# Reshaping a nanobody against mitochondrial ribosomal protein S7

The target, S7 from *Sinocyclocheilus grahami*: MKRKQVEKYHRSPAAKRLEIECNPYTIFQQALENCKPIIGLASVQKGGKSYQVPVPLTDNRRRFLAMKWLITECRDNKHRRTHMYEKLSQELLAAFANEGNVVKRKHDLHKMAEANRAYAHYRWW

The starting nanobody: QVQLVESGGGLVQAGDSLRLSCAASGRSLIVLSDGWFRQALGKEREFVAVIVSEDGRTYYTDSVKGRFTISRDNAKNTVYLQMNSLKPEDTAVYYCARRAVDEDSDSDKLEATDYWGQGTQVTVSS

The two are predicted to dock like this:
């Protein structure tokens, strides 16, 4: 991805962070944060039916999913032209810029959770 | 391990009030709802009250509306059932229950599970 120079009085936050940060651990931490979902879906059984309801995620679960999605995306390398370490680097840099397959997966989950908001009934009666 | 422990049961007279408590302990869960059920001798367990974690909405079975109030203290991780104007028909073992998602699961899929306490006896004499 080409870096875009910020005009005279403003730079995009992501481009500025990448230009300043040489520390790979800091880049990794921001990429991971961008991959963490806020809301997930949980299955609730009622009267023999299963409902998918939105749930707020804890920090532990948010981190688990982000890490798992990054690993899964790199494992699903269908084209052997790309080595695993190159695939991981591509995904992390894309995620740092708030883009890429894992960030898209997060957004798709959030869209589903929002669509199911009206069904967030936890009825036992 | 997840534990729910009820307390506050006992023997009271008709018209009295009693407050049940349910203290939750163990590993961290994403709580969807907390509730109270009761089982009278020789009868099926029945729903009494529920409080929804998202917005605090409450629902009650018809026979206790206006007399019982469910509440939750998030800081103490404790759920209460205030029972007023008790009747002999309220005599039962009262169970607290929690519908929650276990965040320690290695599964990609989240499923809600119902957790139950051991029960506390409430006896209302004439």
């Amino acid at each position: 991805m080409k870096r875009k120079q910020v005009e005279k009085y403003h730079r995009s936050p992501a481009a500025k962070r990448l230009e300043i940060e040489c520390n790979p651990y800091t880049i990794f931490q921001q990429a991971l944060e961008n991959c963490k979902p806020i809301i997930g879906l949980a299955s609730v059984q009622k009267g023999g039916k299963s409902y998918q309801v939105p749930v707020p995620l804890t920090d532990n679960r948010r981190r688990f999913l982000a890490m798992k999605w990054l690993i899964t995306e790199c494992r699903d390398n269908k084209h052997r032209r790309t080595h695993m370490y190159e695939k991981l680097s591509q995904e992390l840099l894309a995620a740092f810029a708030n883009e890429g397959n894992v960030v898209k997966r997060k957004h798709d989950l959030h869209k589903m959770a929002e669509a199911n908001r009206a069904y967030a009934h936890y009825r036992w009666w | 391990q997840v534990q729910l422990v009820e307390s506050g049961g006992g023997l009271v007279q008709a018209g009295d009030s009693l407050r049940l408590s349910c203290a939750a302990s163990g590993r961290s869960l994403i709580v969807l709802s907390d509730g109270w059920f009761r089982q009278a001798l020789g009868k099926e367990r029945e729903f009494v009250a529920v409080i929804v974690s998202e917005d605090g909405r409450t629902y009650y079975t018809d026979s206790v509306k206006g007399r019982f109030t469910i509440s939750r203290d998030n800081a103490k991780n404790t759920v209460y059932l205030q029972m007023n104007s008790l009747k002999p028909e309220d005599t039962a073992v009262y169970y607290c229950a929690r519908r929650a998602v276990d965040e320690d699961s290695d599964s990609d899929k989240l499923e809600a599970t119902d957790y139950w306490g051991q029960g506390t006896q409430v006896t209302v004499s004439s």

The target site combines strands carrying Leu41 to Val44 and Val55, helices bearing Arg61, Lys68, Trp69 and Arg105, and a tail ending in Tyr122, Arg123, Trp124 and Trp125. Numbering runs sequentially along each chain, not by an antibody scheme. Every structure and outcome here is computed, and nothing has been measured.

## Tyr59Leu + Leu110Lys

Does this pair help or hurt binding? It is predicted to hurt. The binder's CDR2 Tyr59 rests against target Trp125, while CDR3 Leu110 lies against target Ala42 and Arg61. The mutant has no reliable pose. Losing an aromatic ring or putting a positive charge beside Arg61 could each be responsible.

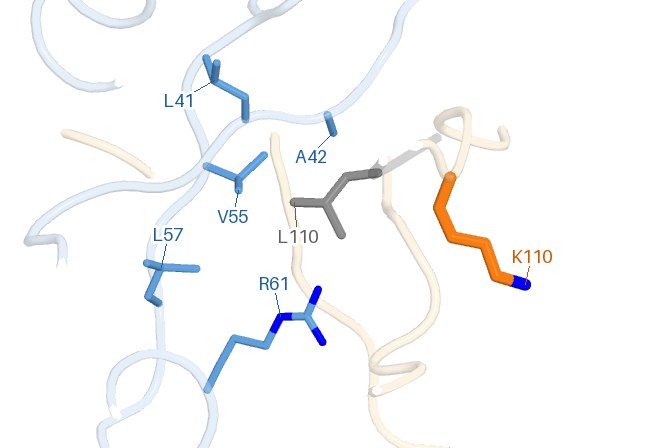
Leu110Lys near target Ala42 and Arg61, with the old side chain gray, the new one orange and target residues blue. Each close-up shows one of several predicted models, with close polar atoms joined by dashes; the discussion ignores those that don't recur across predictions.

## Asp34Glu + Arg99Val

Is this a neutral change? No, predicted binding falls sharply. The binder's CDR1 Asp34 only grazes target Trp124, but CDR3 Arg99 lies along both Val44 and Trp124. Valine may be too short to do that, though the mutant's placement is too uncertain to tell.

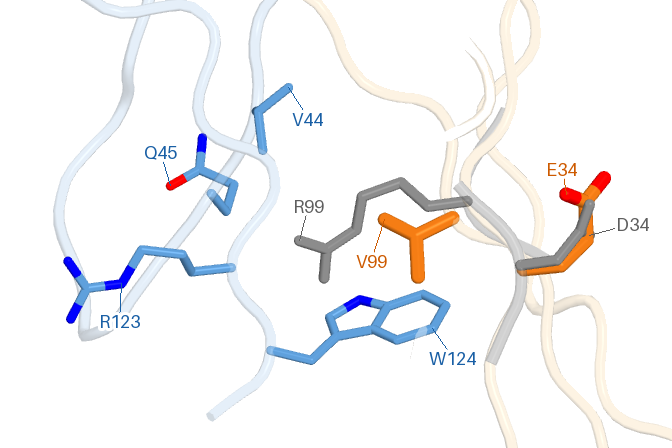
Arg99Val and Asp34Glu overlaid on the earlier pose, near target Val44 and Trp124.

## Glu103Asp + Asp108Thr

If built, would this mutant beat the best design so far? Probably not: it is expected to fall far short, and finds no convincing pose. In CDR3, Glu103 hydrogen-bonds to target Thr58, and Asp108 forms a salt bridge with target Lys68. Shortening one acid and removing the other plausibly undermines this polar grip.

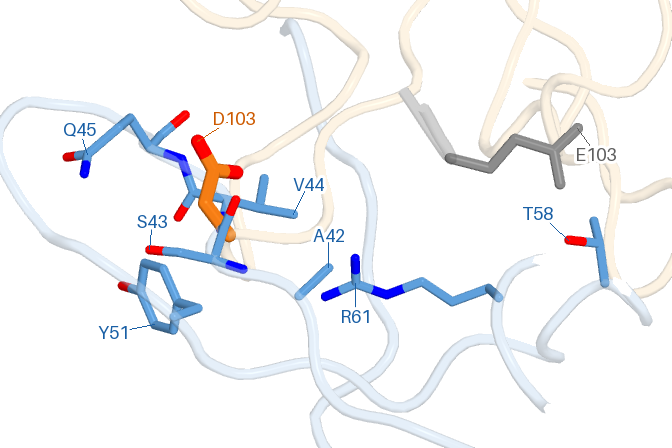
Glu103Asp overlaid on the earlier pose, near target Thr58 and Arg61.

## Glu54Trp + Ser107Phe

What does this pair mean for binding? Predicted binding is reduced, with no dependable pose. CDR2 Glu54 skims target Ala120, and CDR3 Ser107 makes a backbone hydrogen bond to target Arg61. Either bulky ring might crowd the interface.

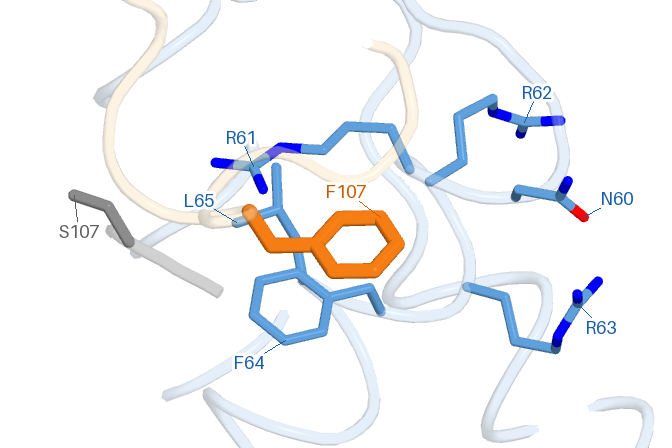
Ser107Phe overlaid on the earlier pose, near target Arg61 and Phe64.

## Asp106Asn

Does this mutation compromise binding? No, it is predicted to match the best design so far, and is not kept. CDR3 Asp106 brushes target Phe64 and Lys68, whereas asparagine makes a backbone hydrogen bond to Lys68. This particular negative charge seems dispensable.

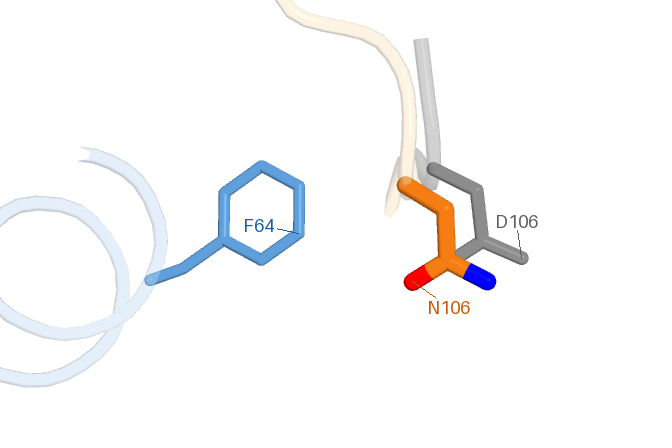
Asp106Asn beside target Phe64.

## Arg57Leu + Val101Met

Does this pair help or hurt? It hurts badly in the prediction, leaving no trustworthy pose. CDR2 Arg57 has only glancing contact with target Ala120 and His121, as does CDR3 Val101 with Ala42. Such light contacts do not explain the loss.

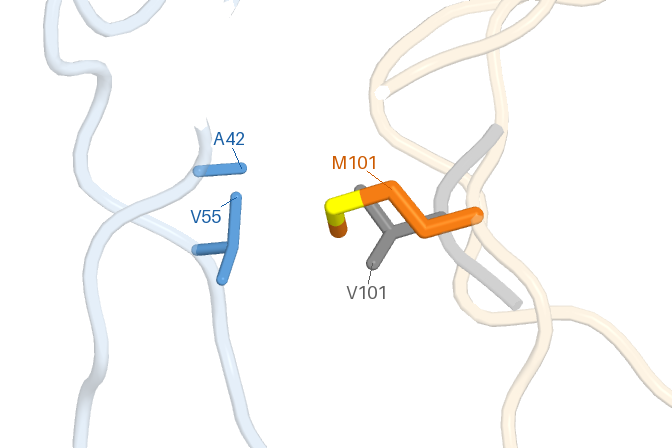
Val101Met near target Ala42 and Val55.

## Val52Ile + Arg99Phe

Is this change neutral? No, it is predicted to be beneficial, and both mutations carry forward. CDR2 Val52 has no consistent target contact, but the longer isoleucine reaches Trp125. Binder Phe99 keeps arginine's contacts with target Val44 and Trp124 and adds Tyr122, while binder Ser33 gains a hydrogen bond to Trp124. A closer fit around the aromatic tail may explain the gain, though neither mutation can claim it alone.

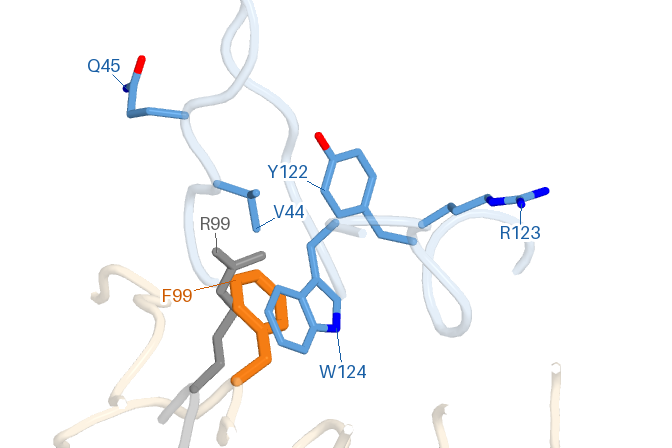
Arg99Phe among target Val44, Tyr122 and Trp124.

## Glu103Asn + Asp108Arg

Would this mutant outdo the best design so far? Probably not: its predicted binding is far poorer and its pose unresolved. Binder Asp108 now forms salt bridges with target Lys68 and Arg105 and a hydrogen bond with Trp69. Arginine would likely be repelled there, and binder Asn103 may also fall short of target Thr58.

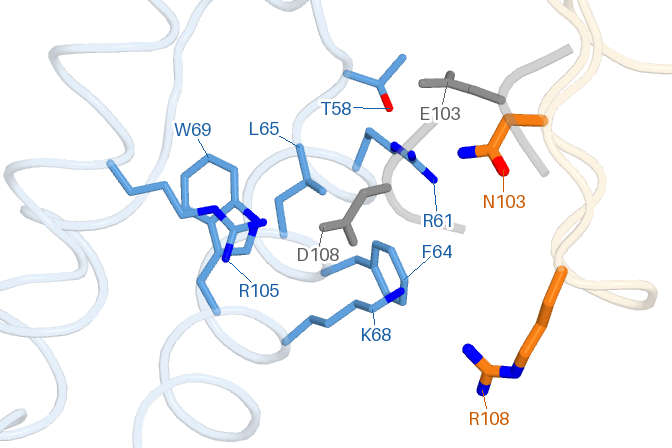
Asp108Arg and Glu103Asn overlaid on the earlier pose, near target Thr58, Lys68, Trp69 and Arg105.

## Asp55Asn + Phe99Val

How does binding respond to this pair? It drops steeply in the prediction, and no credible pose emerges. CDR2 Asp55 is at the fringe, near target His121, while binder Phe99 nestles against target Val44, Tyr122 and Trp124. Valine again looks too small, although it again comes with a second mutation.

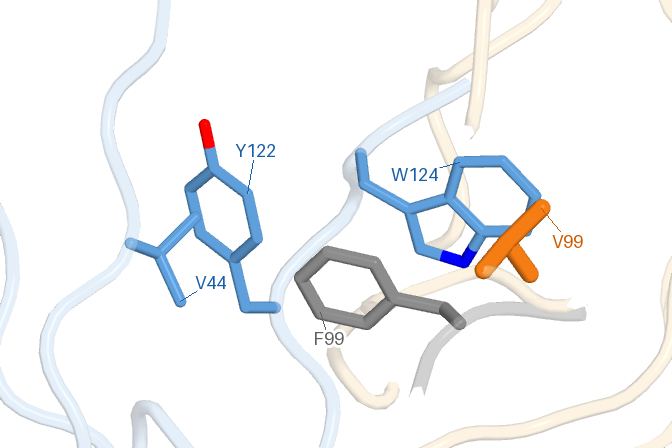
Phe99Val overlaid on the earlier pose, near target Val44, Tyr122 and Trp124.

## Asp106Gly + Glu111Ser

Does this pair compromise binding? Yes, according to the prediction. CDR3 Asp106, which by now has a backbone hydrogen bond to target Lys68, loses it as glycine. Binder position 111 stays marginal beside target Ala42 and Ser43. Binder Ser105 also loses its bond to target Arg61, and Asp108 its salt bridge to target Arg105, so glycine may be loosening the loop.

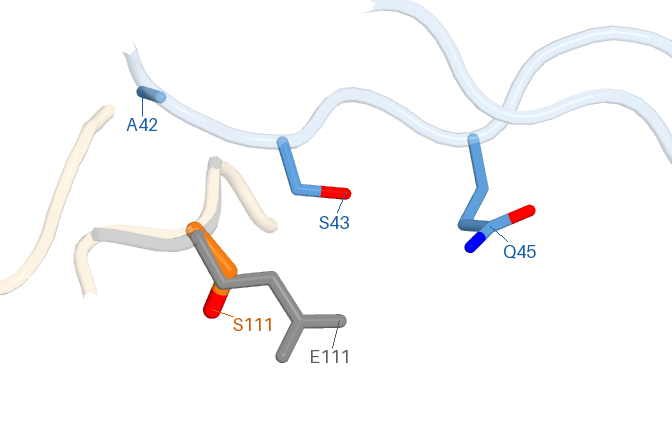
Glu111Ser beside target Ala42 and Ser43.

## Asp108Gln + Glu111Ser

Do these mutations help or hurt? They are predicted to hurt greatly, with no settled pose. Glutamine cannot reproduce binder Asp108's salt bridges to target Lys68 and Arg105. Binder Glu111 hardly engages the target, making the lost charge at 108 the likelier cause.

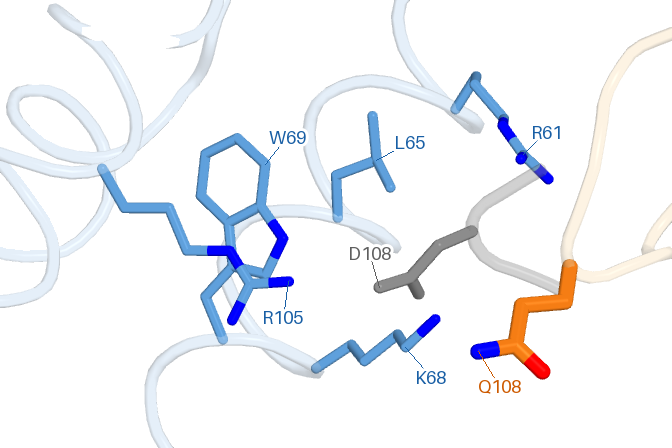
Asp108Gln near target Lys68, Trp69 and Arg105.

## Ser107Tyr + Leu110Ile

Is this pair neutral? No, it is computed to be highly detrimental, and the binder cannot be placed reliably. Binder Ser107 and Leu110 both contact target Arg61, and Leu110 pairs its backbone with target Ser43. As with phenylalanine, a ring at 107 may not fit, but isoleucine's share is unknown.

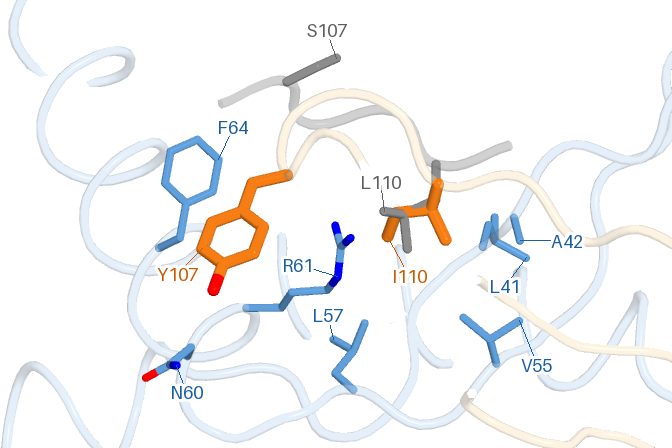
Leu110Ile and Ser107Tyr near target Ala42, Arg61 and Phe64.

## Lys109Ile

Would this mutant beat the best design so far? Most likely yes, by the prediction, and it is carried forward. CDR3 Lys109 only brushes target Arg61, whereas isoleucine settles against target Leu41 and Ala42. Binder Leu110 gains a backbone-to-backbone hydrogen bond with Leu41, while Asp108 trades some contact with target Arg61 and Lys68 for Trp69. A hydrophobic, strand-favoring residue seems to suit this strand edge, and it removes a positive charge near Arg61.

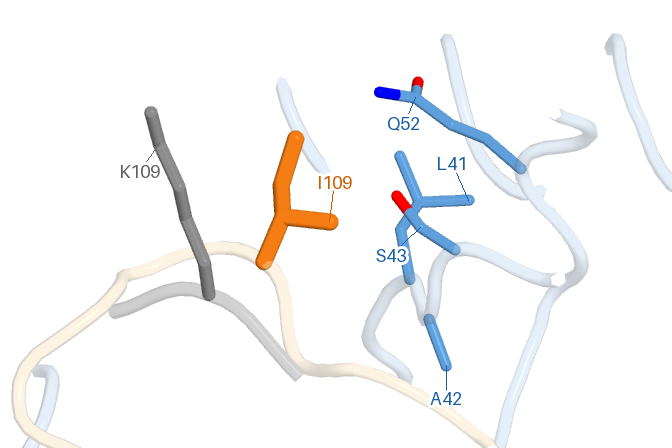
Lys109Ile against target Leu41 and Ala42.

## Leu110Val

What is the consequence for binding? It is predicted to be unaltered, so leucine stays. Binder Val110 keeps the backbone pairing with target Ser43 but gives up leucine's contacts with Leu41, Ala42 and Arg61. Contacts around the target's tail also shift. Leucine's full length appears unnecessary.

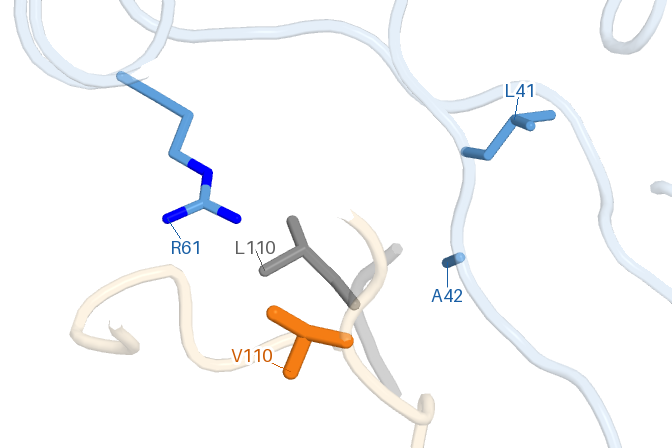
Leu110Val near target Leu41, Ala42 and Arg61.

## Glu54Ser + Leu110Val

Does this pair compromise binding? No, it is expected to draw level, and is not adopted. Binder Val110 again holds only the pairing with target Ser43. Neither glutamate nor serine at binder position 54 engages the target consistently, so that swap appears to matter little here.

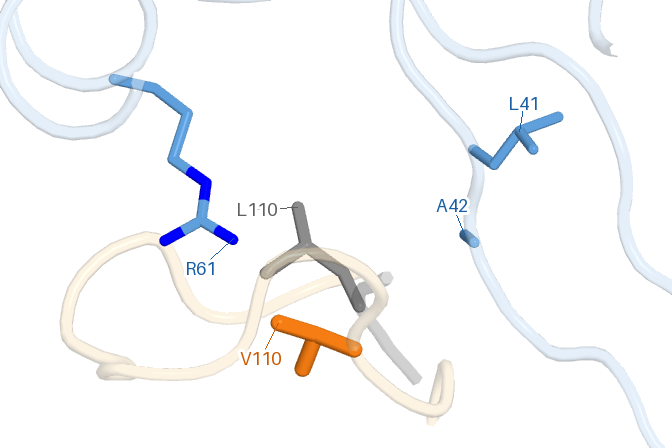
Leu110Val, from the double mutant, near target Leu41, Ala42 and Arg61.

## Ile52Val

Does this reversion help or hurt? Neither, in the prediction, and isoleucine remains. Binder Val52 retains only faint contact with target Trp125, while binder Val50 picks up Trp124. Isoleucine's extra carbon seems to contribute little in this background.

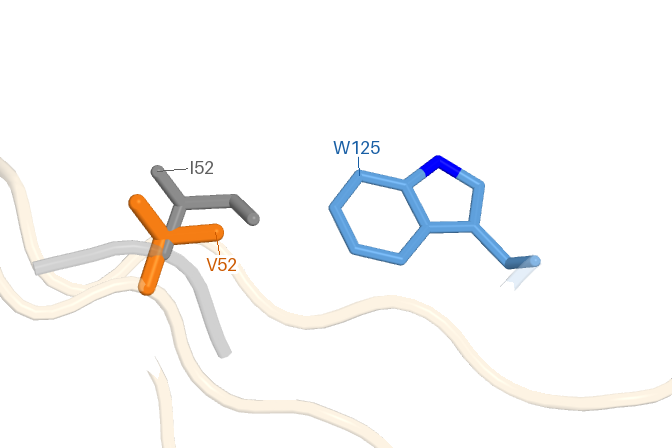
Ile52Val beside target Trp125.

## Glu54Ser + Phe99Arg

Is this a neutral change? No, predicted binding improves, and both mutations are kept. Binder Ser54 comes into light contact with target Arg123, which glutamate did not. Binder Arg99 gives up phenylalanine's contact with target Val44, but hydrogen-bonds to the backbone of Tyr122 and Trp124 and lies against Arg123 and Trp125. Binder Leu32 and Ser33 also engage target Arg123.

Since Glu54Ser looked neutral earlier, arginine is the likelier contributor, though it is not tested alone. Its hydrogen bonds differ from those of the starting design, suggesting that its value depends on its surroundings.

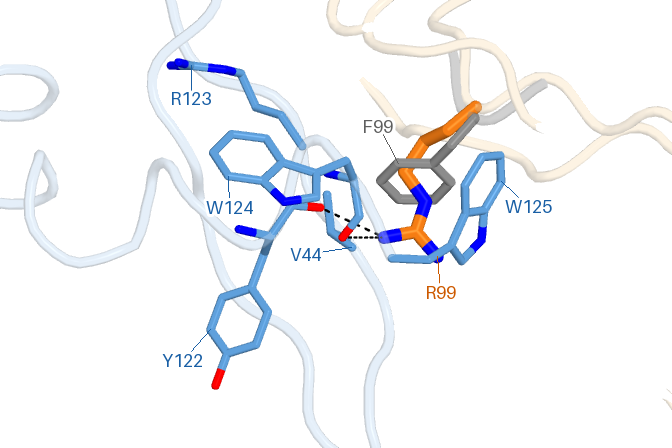
Phe99Arg among target Val44, Tyr122, Arg123, Trp124 and Trp125.

## What this target wants

The best design overall carries Val52Ile + Glu54Ser + Lys109Ile, with arginine restored at 99. It is predicted to bind far better than the starting nanobody, with moderate confidence in the modelled interface.

Its sequence: QVQLVESGGGLVQAGDSLRLSCAASGRSLIVLSDGWFRQALGKEREFVAVIISSDGRTYYTDSVKGRFTISRDNAKNTVYLQMNSLKPEDTAVYYCARRAVDEDSDSDILEATDYWGQGTQVTVSS

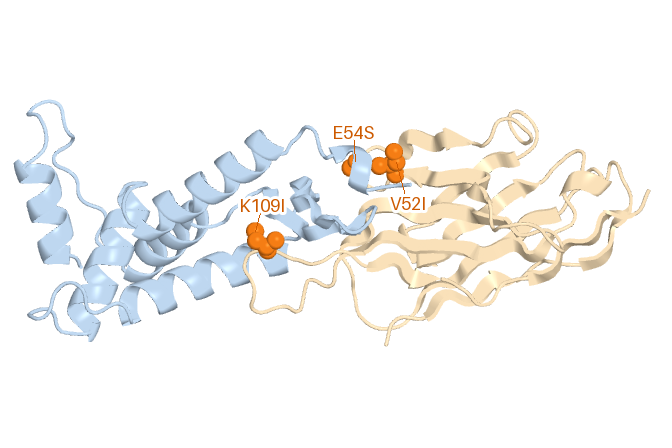
The final complex, with the target pale blue, the binder pale orange and side chains that differ from the start as orange spheres.

Along the target's Leu41 to Ser43 strand, the predictions favor a hydrophobic residue at binder position 109, the only gain traced to a single mutation. Binder positions 110 and 112 supply backbone pairing, and either leucine or valine serves at 110.

Facing the target's basic helices, they favor keeping binder Asp108 for Lys68 and Arg105, Glu103 for Thr58, and a small Ser107 beside Arg61. At the aromatic tail, they favor a large side chain at binder position 99, arginine in the final setting, with binder Phe37, Val50, Ile52 and Tyr59 cradling target Trp124 and Trp125.

The changes to avoid are valine at binder position 99, loss of the acid at 108, rings at 107, and possibly glycine at 106 or lysine at 110. Each of these warnings comes from double mutants, so the blame remains an inference.